# Shaping a nanobody against an AlpA family regulator

The target is an AlpA family transcriptional regulator from an unclassified Bradyrhizobium, possibly just one domain of the protein. The binder is a nanobody (VHH). All structures and binding outcomes here come from computer prediction, and none is measured in the laboratory.

Target sequence: MTKLSACQFYTSAEVYAKTPFSEVSQWRLEQAGRFPKRITITQRKIVWRKSEIDAWEADPEGWRAPSAEAAA

Starting nanobody: EVQLQASGGGLVQAGGSLRLSCAASGSTSNILSMAWYRQSPGKERELVAKSRDGRTFYADSVKGRFTISNDAAKNTVDLQMNSLKPEDTAVYYCNAWYRTSPSSPFGVSRVWGQGTQVTVSS

Structure prediction before any mutation:
């Protein structure tokens, strides 16, 4: 479980460390496709894919969510 | 644009203390948050402490030993490091997020200061 976080995912704490957003603002950006969507694993454990967060960090204003078809 | 200047690193014995300081210049009224990170050789840079809107966050490994404080009038953020341990040895970096557009929630950018070495001998 913790190895998955270290290898492929950031935890909620790690994401909040990387971003300037309030929780509400970040959620709105996720719904708008301008911030990577959270993944709920178990019991309110929330993670984000490292590849998506790293891409967002490289270009916060330009980052766009991939289409649902491409993500499937 | 925002620029950051970090200072205060050095060599200290285990159990000792250091105070790091990070001064921001430029468009400082646009700063949203300031934080301290650290990086040991061969490891990823990790958050140590963050200050945003008067709220503070600490890594579990430093909680109770480190204190972040900011002075909005001077645009500085300091990290008081007490009860230092050899595992705290790292290059410490300050970081800020700032607004690039007053009307857009996506208009944010990040800036890093130069690193300052902290070495804790046992």
């Amino acid at each position: 479980m913790t190895k998955l976080s270290a290898c492929q995912f950031y935890t909620s704490a790690e994401v909040y460390a990387k971003t300037p957003f309030s929780e509400v603002s970040q959620w709105r950006l996720e719904q708008a496709g301008r911030f990577p969507k959270r993944i709920t694993i178990t019991q309110r454990k929330i993670v984000w894919r490292k590849s998506e967060i790293d891409a967002w960090e490289a270009d916060p204003e330009g980052w766009r969510a991939p289409s649902a078809e491409a993500a499937a | 644009e925002v620029q950051l200047q970090a200072s205060g690193g050095g060599l200290v014995q285990a159990g000792g203390s250091l105070r790091l300081s990070c001064a921001a210049s430029g468009s400082t009224s646009n700063i949203l948050s300031m934080a301290w990170y650290r990086q040991s050789p061969g490891k990823e840079r990790e958050l140590v402490a963050k200050s945003r809107d008067g709220r503070t966050f600490y890594a579990d490994s430093v909680k109770g030993r480190f204190t972040i404080s900011n002075d909005a009038a001077k645009n500085t953020v300091d990290l008081q490091m007490n009860s230092l341990k050899p595992e705290d040895t790292a290059v410490y970096y300050c970081n800020a997020w700032y607004r690039t557009s007053p009307s857009s929630p996506f208009g944010v950018s990040r800036v890093w200061g130069q690193g300052t070495q902290v070495t804790v001998s046992s």

The target's site combines helix residues Y16, A17, K18, L29, W56, E57, P60 and E61 with loop residues T19, P20, F21, S22 and R34. Numbering runs sequentially along each chain and follows no antibody scheme. Every replacement is in the nanobody, and each mutant is made from and compared with the current lead, initially the starting design.

## 1. Replacements across the three CDRs

Consider L32I/K50N/R52I/V108P. Does it raise, lower, or preserve predicted binding? It lowers it.

In the lead, the nanobody's L32, R52 and V108 surround target P20, while K50 hydrogen-bonds to the backbone of target Y16 and T19. The mutant cannot be placed reliably. Asparagine may be too short to stand in for lysine, but any of the replacements could be responsible.

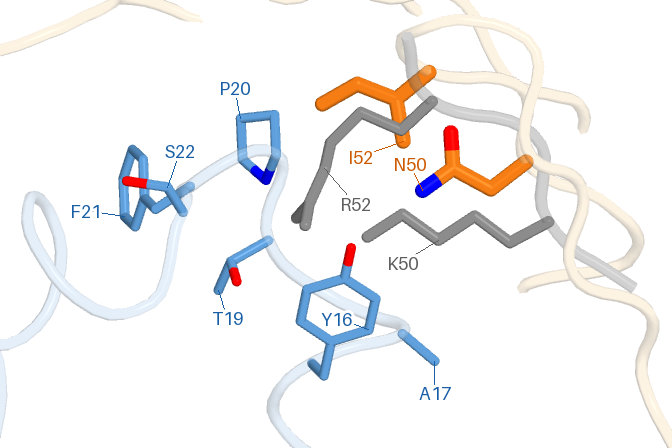
K50N and R52I beside target Y16, T19, P20 and F21, with old side chains gray, new ones orange and target residues blue. In every panel, a dashed line is a polar contact in that particular model; the discussion ignores those that don't recur across predictions.

## 2. Leucines in CDR3

Would W97L/P105L be a stronger or a weaker candidate for binding? Weaker, the prediction suggests.

The nanobody's W97 lies against target P20, W56 and P60 and hydrogen-bonds to the K18 backbone, while its P105 touches target L29. No dependable complex emerges for the mutant. Leucine lacks both tryptophan's broad ring and proline's backbone constraint, and either loss could matter.

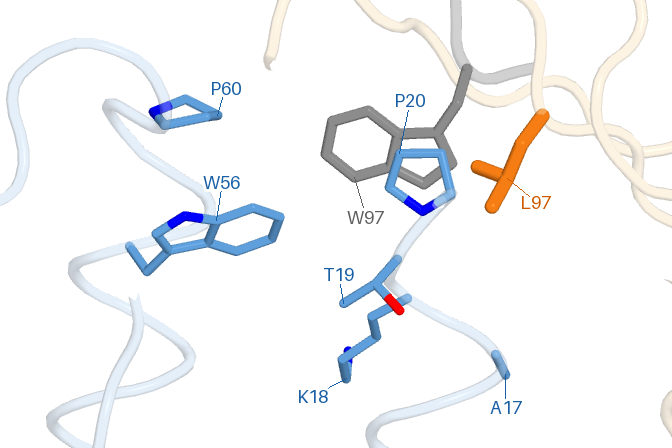
W97L with target K18, P20, W56 and P60.

## 3. Methionine and valine in CDR3

Is the interaction likely to be reinforced by W97M/P105V? No, it is predicted to be undermined.

The binding position is again uncertain. Methionine is long and flexible but has neither a flat face nor a ring NH, so greasiness alone may not suffice at 97. The simultaneous loss of P105 leaves the cause open.

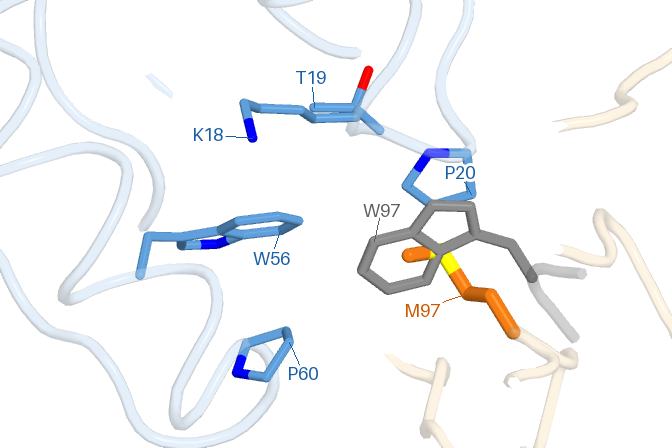
W97M among target K18, P20, W56 and P60.

## 4. Changes in CDR1 and along CDR3

Consider S33R/T100P/F106R/V108T. What happens to predicted binding? It falls.

The lead's S33 has no lasting contact, but T100 hydrogen-bonds to target E61, F106 rests on L29 and R34, and V108 covers P20 and F21. The mutant's placement is unresolved. Plausible costs include the lost hydroxyl at 100, a positive charge near target R34, and a polar group against nonpolar rings.

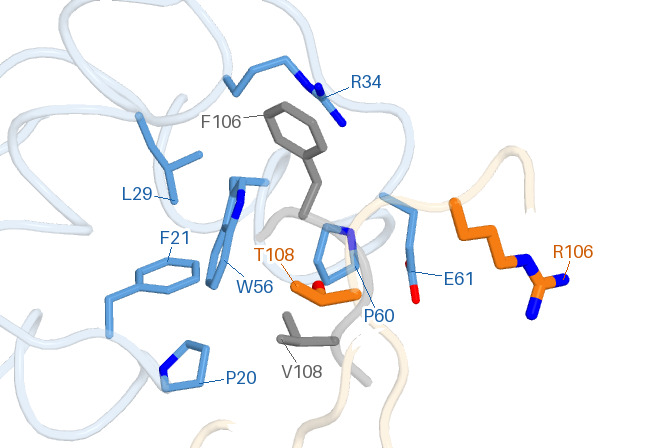
V108T and F106R with target P20, F21, L29 and R34.

## 5. Asparagine at 33, isoleucine at 106

Would S33N/F106I be a stronger or a weaker candidate? Neither; it seems equivalent in the prediction.

N33 only grazes target T19 and P20. I106 keeps phenylalanine's contacts with target L29 and R34 and also reaches P60 and E61. An aromatic ring thus appears dispensable at 106, though the wider contact brings no evident benefit. The lead stays.

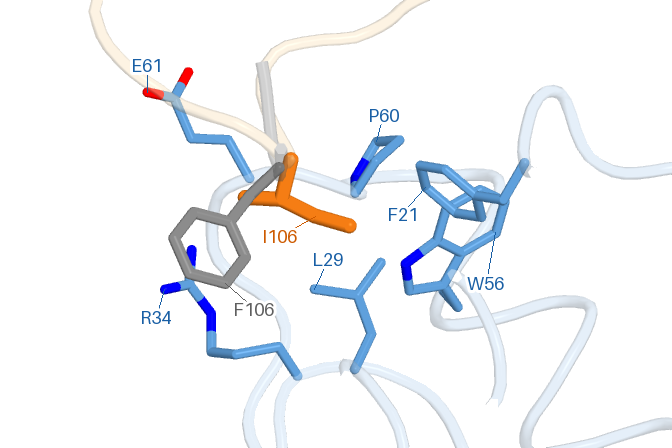
F106I with target L29, R34, P60 and E61.

## 6. A methyl group at 107

Is the interaction likely to be reinforced by G107A? Yes, the prediction favors it, and this mutant becomes the current lead.

Glycine at this CDR3 position only brushes target E61, whereas alanine settles against it. The methyl group may fill a small gap or steady the loop. The gain comes even though neighboring F106 loses touch with target L29.

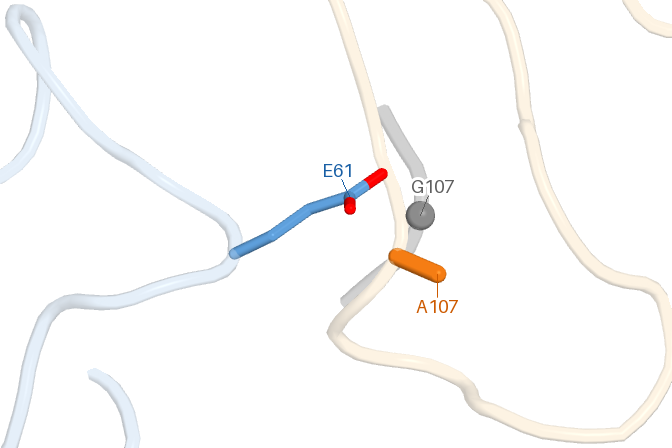
G107A beside target E61.

## 7. A larger ring in CDR2

Consider F57W. Does it raise, lower, or preserve predicted binding? It preserves it.

Neither ring engages the target consistently, so the extra surface seems to go unused. A hydrogen bond present in the current lead, from nanobody R52 to the backbone of target F21, disappears without apparent cost. F57W is not kept.

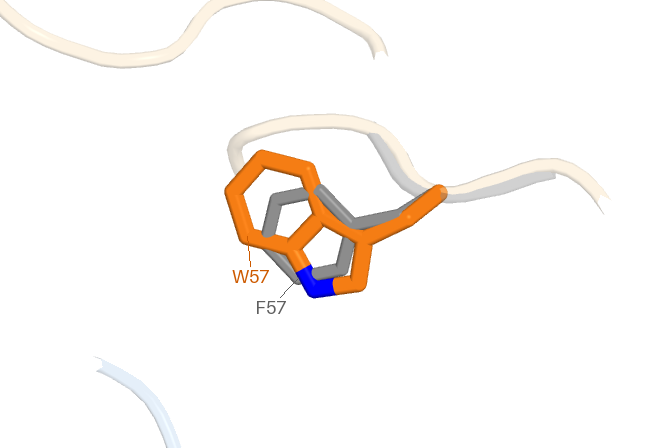
F57W, with the old binder laid onto the new pose and no target residue close enough to draw.

## 8. Histidine at 110

Would R110H be a stronger or a weaker candidate? Neither; it is predicted to bind about as well.

This CDR3 arginine leans on target E57 and forms a salt bridge with it. Histidine stays against E57 but hydrogen-bonds to its backbone instead. One polar interaction apparently compensates for the other, and the lead is unchanged.

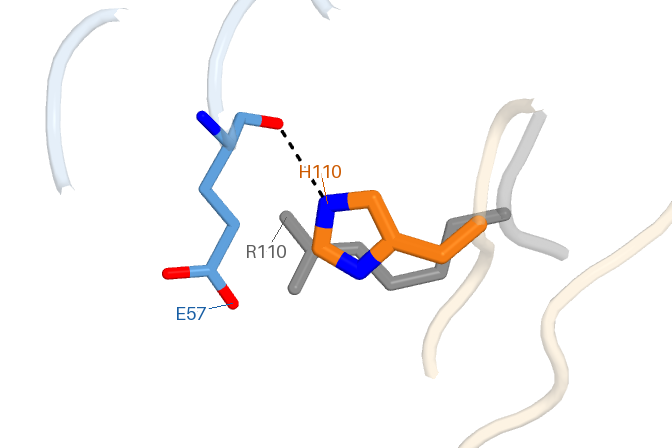
R110H beside target E57.

## 9. Tyrosine at 97

Is the interaction likely to be reinforced by W97Y? No, the prediction has it weakened.

This lone replacement is enough to leave the complex without a trustworthy pose. Tyrosine is aromatic and can donate a hydrogen bond, but its ring is smaller and its donor sits elsewhere. Like leucine and methionine, it probably cannot span target P20, W56 and P60 while also bonding to the K18 backbone.

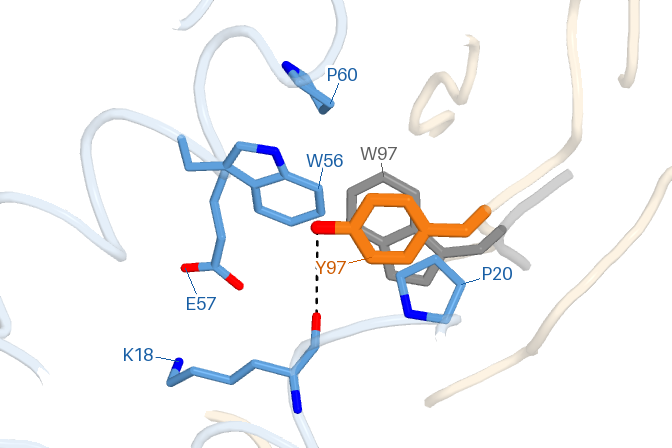
W97Y among target K18, P20, W56 and P60.

## 10. Threonine at 33, tryptophan at 106

Consider S33T/F106W. What happens to predicted binding? It rises, and both replacements enter the current lead.

In CDR1, threonine's extra methyl turns a glancing touch on target P20 into proper contact. In CDR3, tryptophan keeps target R34 and regains L29, although nanobody R52 lets go of P20. Either added nonpolar surface could explain the gain.

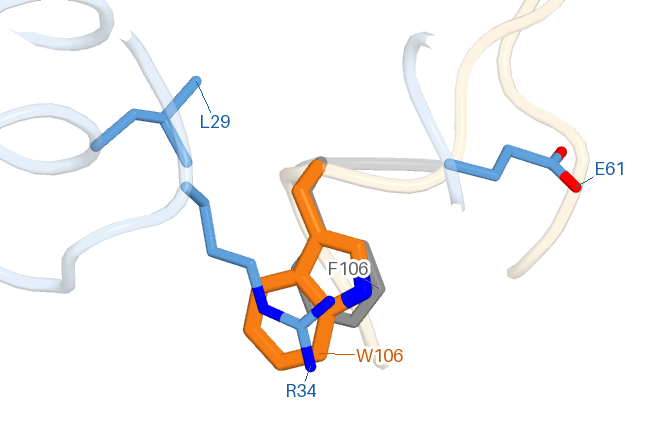
F106W with target L29, R34 and E61.

## 11. Aromatics in CDR1 and CDR2

Would T33Y/R55W be a stronger or a weaker candidate? Weaker, according to the prediction.

Y33 retains the contact with target P20 and even adds a hydrogen bond to the T19 backbone. Position 55 stays clear of the target before and after. The contacts do not explain the decline, so an extra hydrogen bond is no guarantee of improvement.

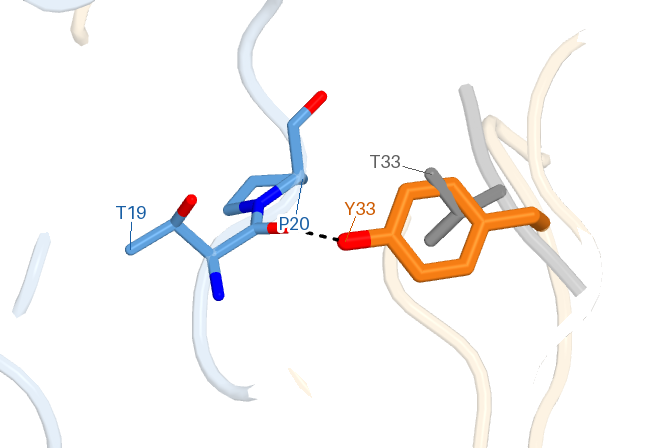
T33Y beside target T19 and P20.

## 12. Nonpolar residues in CDR2 and CDR3

Is the interaction likely to be reinforced by K50V/R52F/R55I/W106M? No, it is predicted to be severely undermined.

In the current lead, K50 bonds to the backbone of target Y16 and T19, R52 lies along Y16 and F21, and W106 meets L29 and R34. The mutant has no credible placement. Valine cannot make lysine's hydrogen bonds, a plausible cause, but CDR2 also loses both arginines and position 106 its ring.

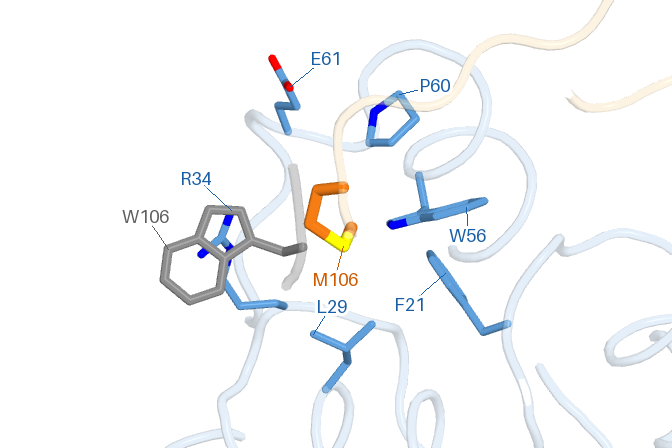
W106M with target L29, R34, P60 and E61.

## 13. Larger side chains at 107 and 108

Consider A107L/V108Y. Does it raise, lower, or preserve predicted binding? It lowers it sharply.

The current lead's A107 just skims target E61, and V108 fits against P20 and F21. With both enlarged, the nanobody can no longer be positioned with confidence. This stretch of CDR3 may lie too close to the target for so much bulk.

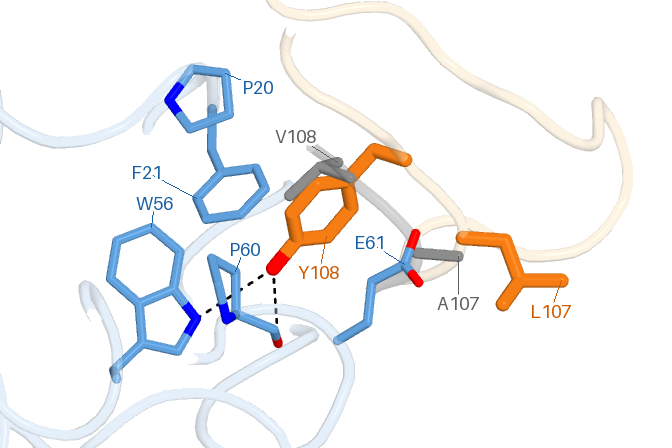
V108Y and A107L with target P20, F21, P60 and E61.

## 14. Changes in CDR2 and at the end of CDR3

Would D53G/F57T/S109R/R110K be a stronger or a weaker candidate? Stronger, the prediction suggests, and the whole set joins the current lead.

Where serine had no stable partner, R109 forms a salt bridge with target E61, and K110 maintains the one with E57. Position 53 stays out of contact, while T57 gives up a contact that F57 makes with target Y16 in the preceding lead. Nanobody R52 also gains target S22, and V108 gains P60. Pairing both glutamates with positive charges is an attractive explanation, but no replacement is tested alone.

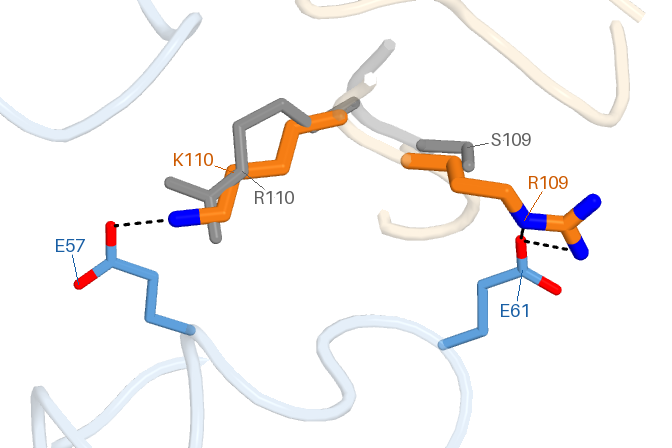
R110K and S109R with target E57 and E61.

## 15. Two serines in CDR3

Is the interaction likely to be reinforced by S101N/S103Y? No, it is predicted to stay much as it is.

Neither position holds on to the target, before or after. These side chains probably face solvent, and the replacements are not kept.

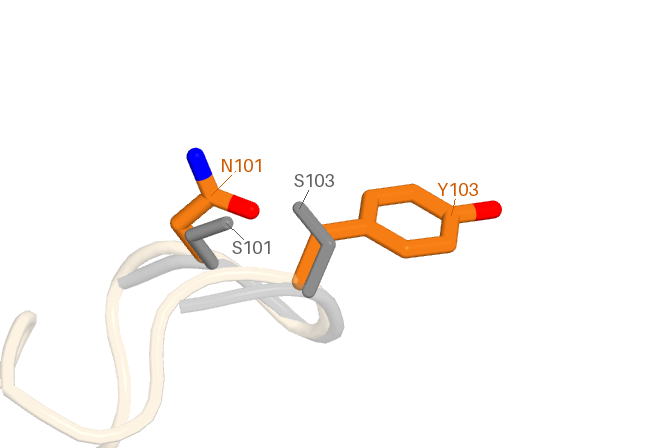
S101N and S103Y, with no target residue near enough to draw.

## 16. Position 103 alone

Consider S103Y by itself. What happens to predicted binding? It holds about level.

The tyrosine again finds no partner on the target. This argues against the previous pair hiding a gain and a loss that cancel. The lead keeps its serine.

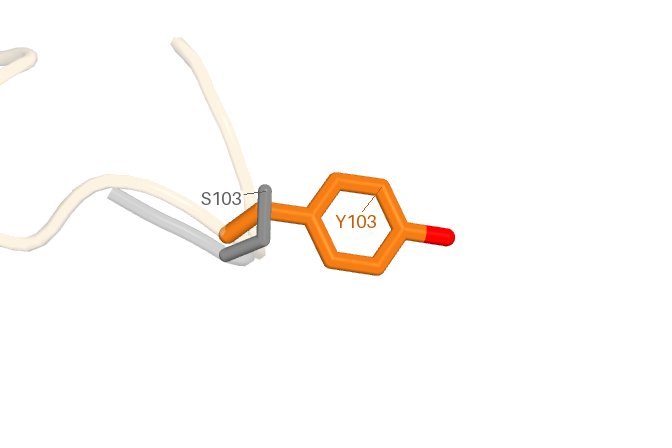
S103Y, with no target residue within drawing range.

## 17. Threonine at 34

Would M34T be a stronger or a weaker candidate? Neither; the two designs seem equivalent in the prediction.

Although it follows T33 in CDR1, this position makes no sustained target contact as methionine or threonine. Neighboring side chains can point in very different directions. M34 stays.

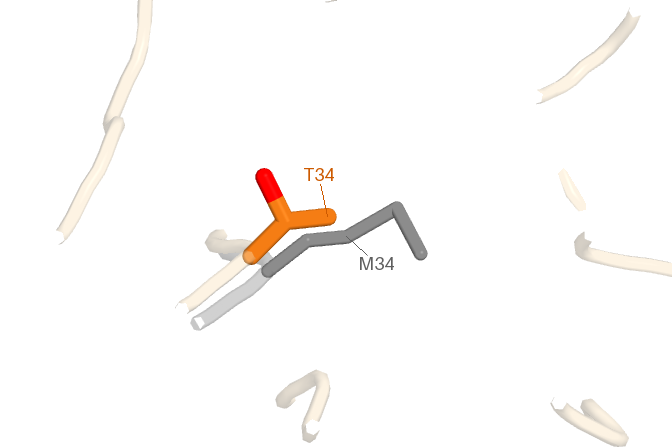
M34T, with no target residue close enough to show.

## 18. Exchanges at contacts in all three CDRs

Is the interaction likely to be reinforced by T33S/R52I/T100V/R109L? No, predicted binding drops steeply.

S33 hardly reaches target P20, and I52 trades target S22 for P20 while keeping F21. Valine, shaped like threonine but without its hydroxyl, loses the hydrogen bond from position 100 to target E61, and L109 loses the salt bridge to it. Depriving that glutamate of its polar partners probably hurts, though the other changes may contribute.

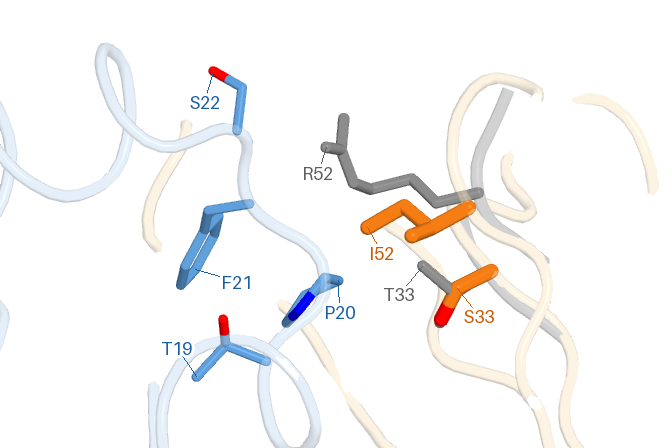
R52I and T33S with target T19, P20, F21 and S22.

## 19. Isoleucine at 52, leucine at 108

Consider R52I/V108L. Does it raise, lower, or preserve predicted binding? It lowers it greatly.

I52 again shifts from target S22 to P20. L108 keeps target F21 but loses P20 and P60, and nanobody T100 no longer presses against E61. Valine's compact shape may be what seats CDR3, but R52I appears in the previous steep decline too, so the blame cannot be assigned.

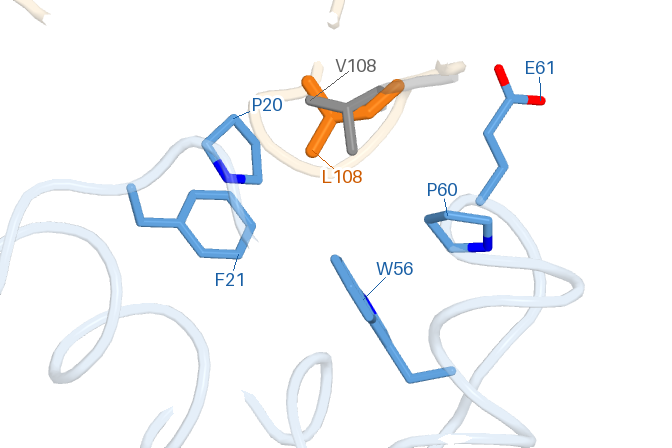
V108L among target P20, F21, W56 and P60.

## The resulting design

The best design is mutant 14, which carries S33T/D53G/F57T/F106W/G107A/S109R/R110K relative to the start. It is predicted to bind far better than the starting nanobody, with moderate confidence in the modelled interface.

Final sequence: EVQLQASGGGLVQAGGSLRLSCAASGSTSNILTMAWYRQSPGKERELVAKSRGGRTTYADSVKGRFTISNDAAKNTVDLQMNSLKPEDTAVYYCNAWYRTSPSSPWAVRKVWGQGTQVTVSS

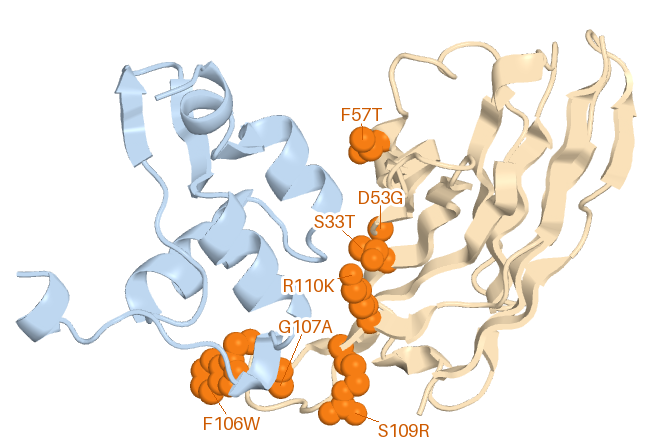
The whole final complex, with the target pale blue, the nanobody pale orange and side chains that differ from the start as orange spheres.

## What does this target want from a binder?

The predictions favor close nonpolar contact around target P20, F21, W56 and P60. Nanobody W97 has the clearest support, since even tyrosine falls short, and V108, L32 and T33 complete the cover of P20. In CDR2, they favor K50, which bonds to the backbone of target Y16, A17 and T19, and R52, which lies along F21 and S22.

Toward target L29 and R34, the predictions favor P105 and a sizeable nonpolar residue at 106, followed by a small alanine at 107. The acidic edge suits polar partners: T100 and R109 for target E61, and K110 for E57, where arginine and histidine also serve in an earlier lead.

The predictions argue against shrinking W97, enlarging 107 and 108 together, or giving E61 only nonpolar neighbors. Every mutant that replaces K50, R52 or V108 also fares worse, though always with other changes present. The replacements tried at the non-contacting positions 34, 101 and 103 offer no predicted gain.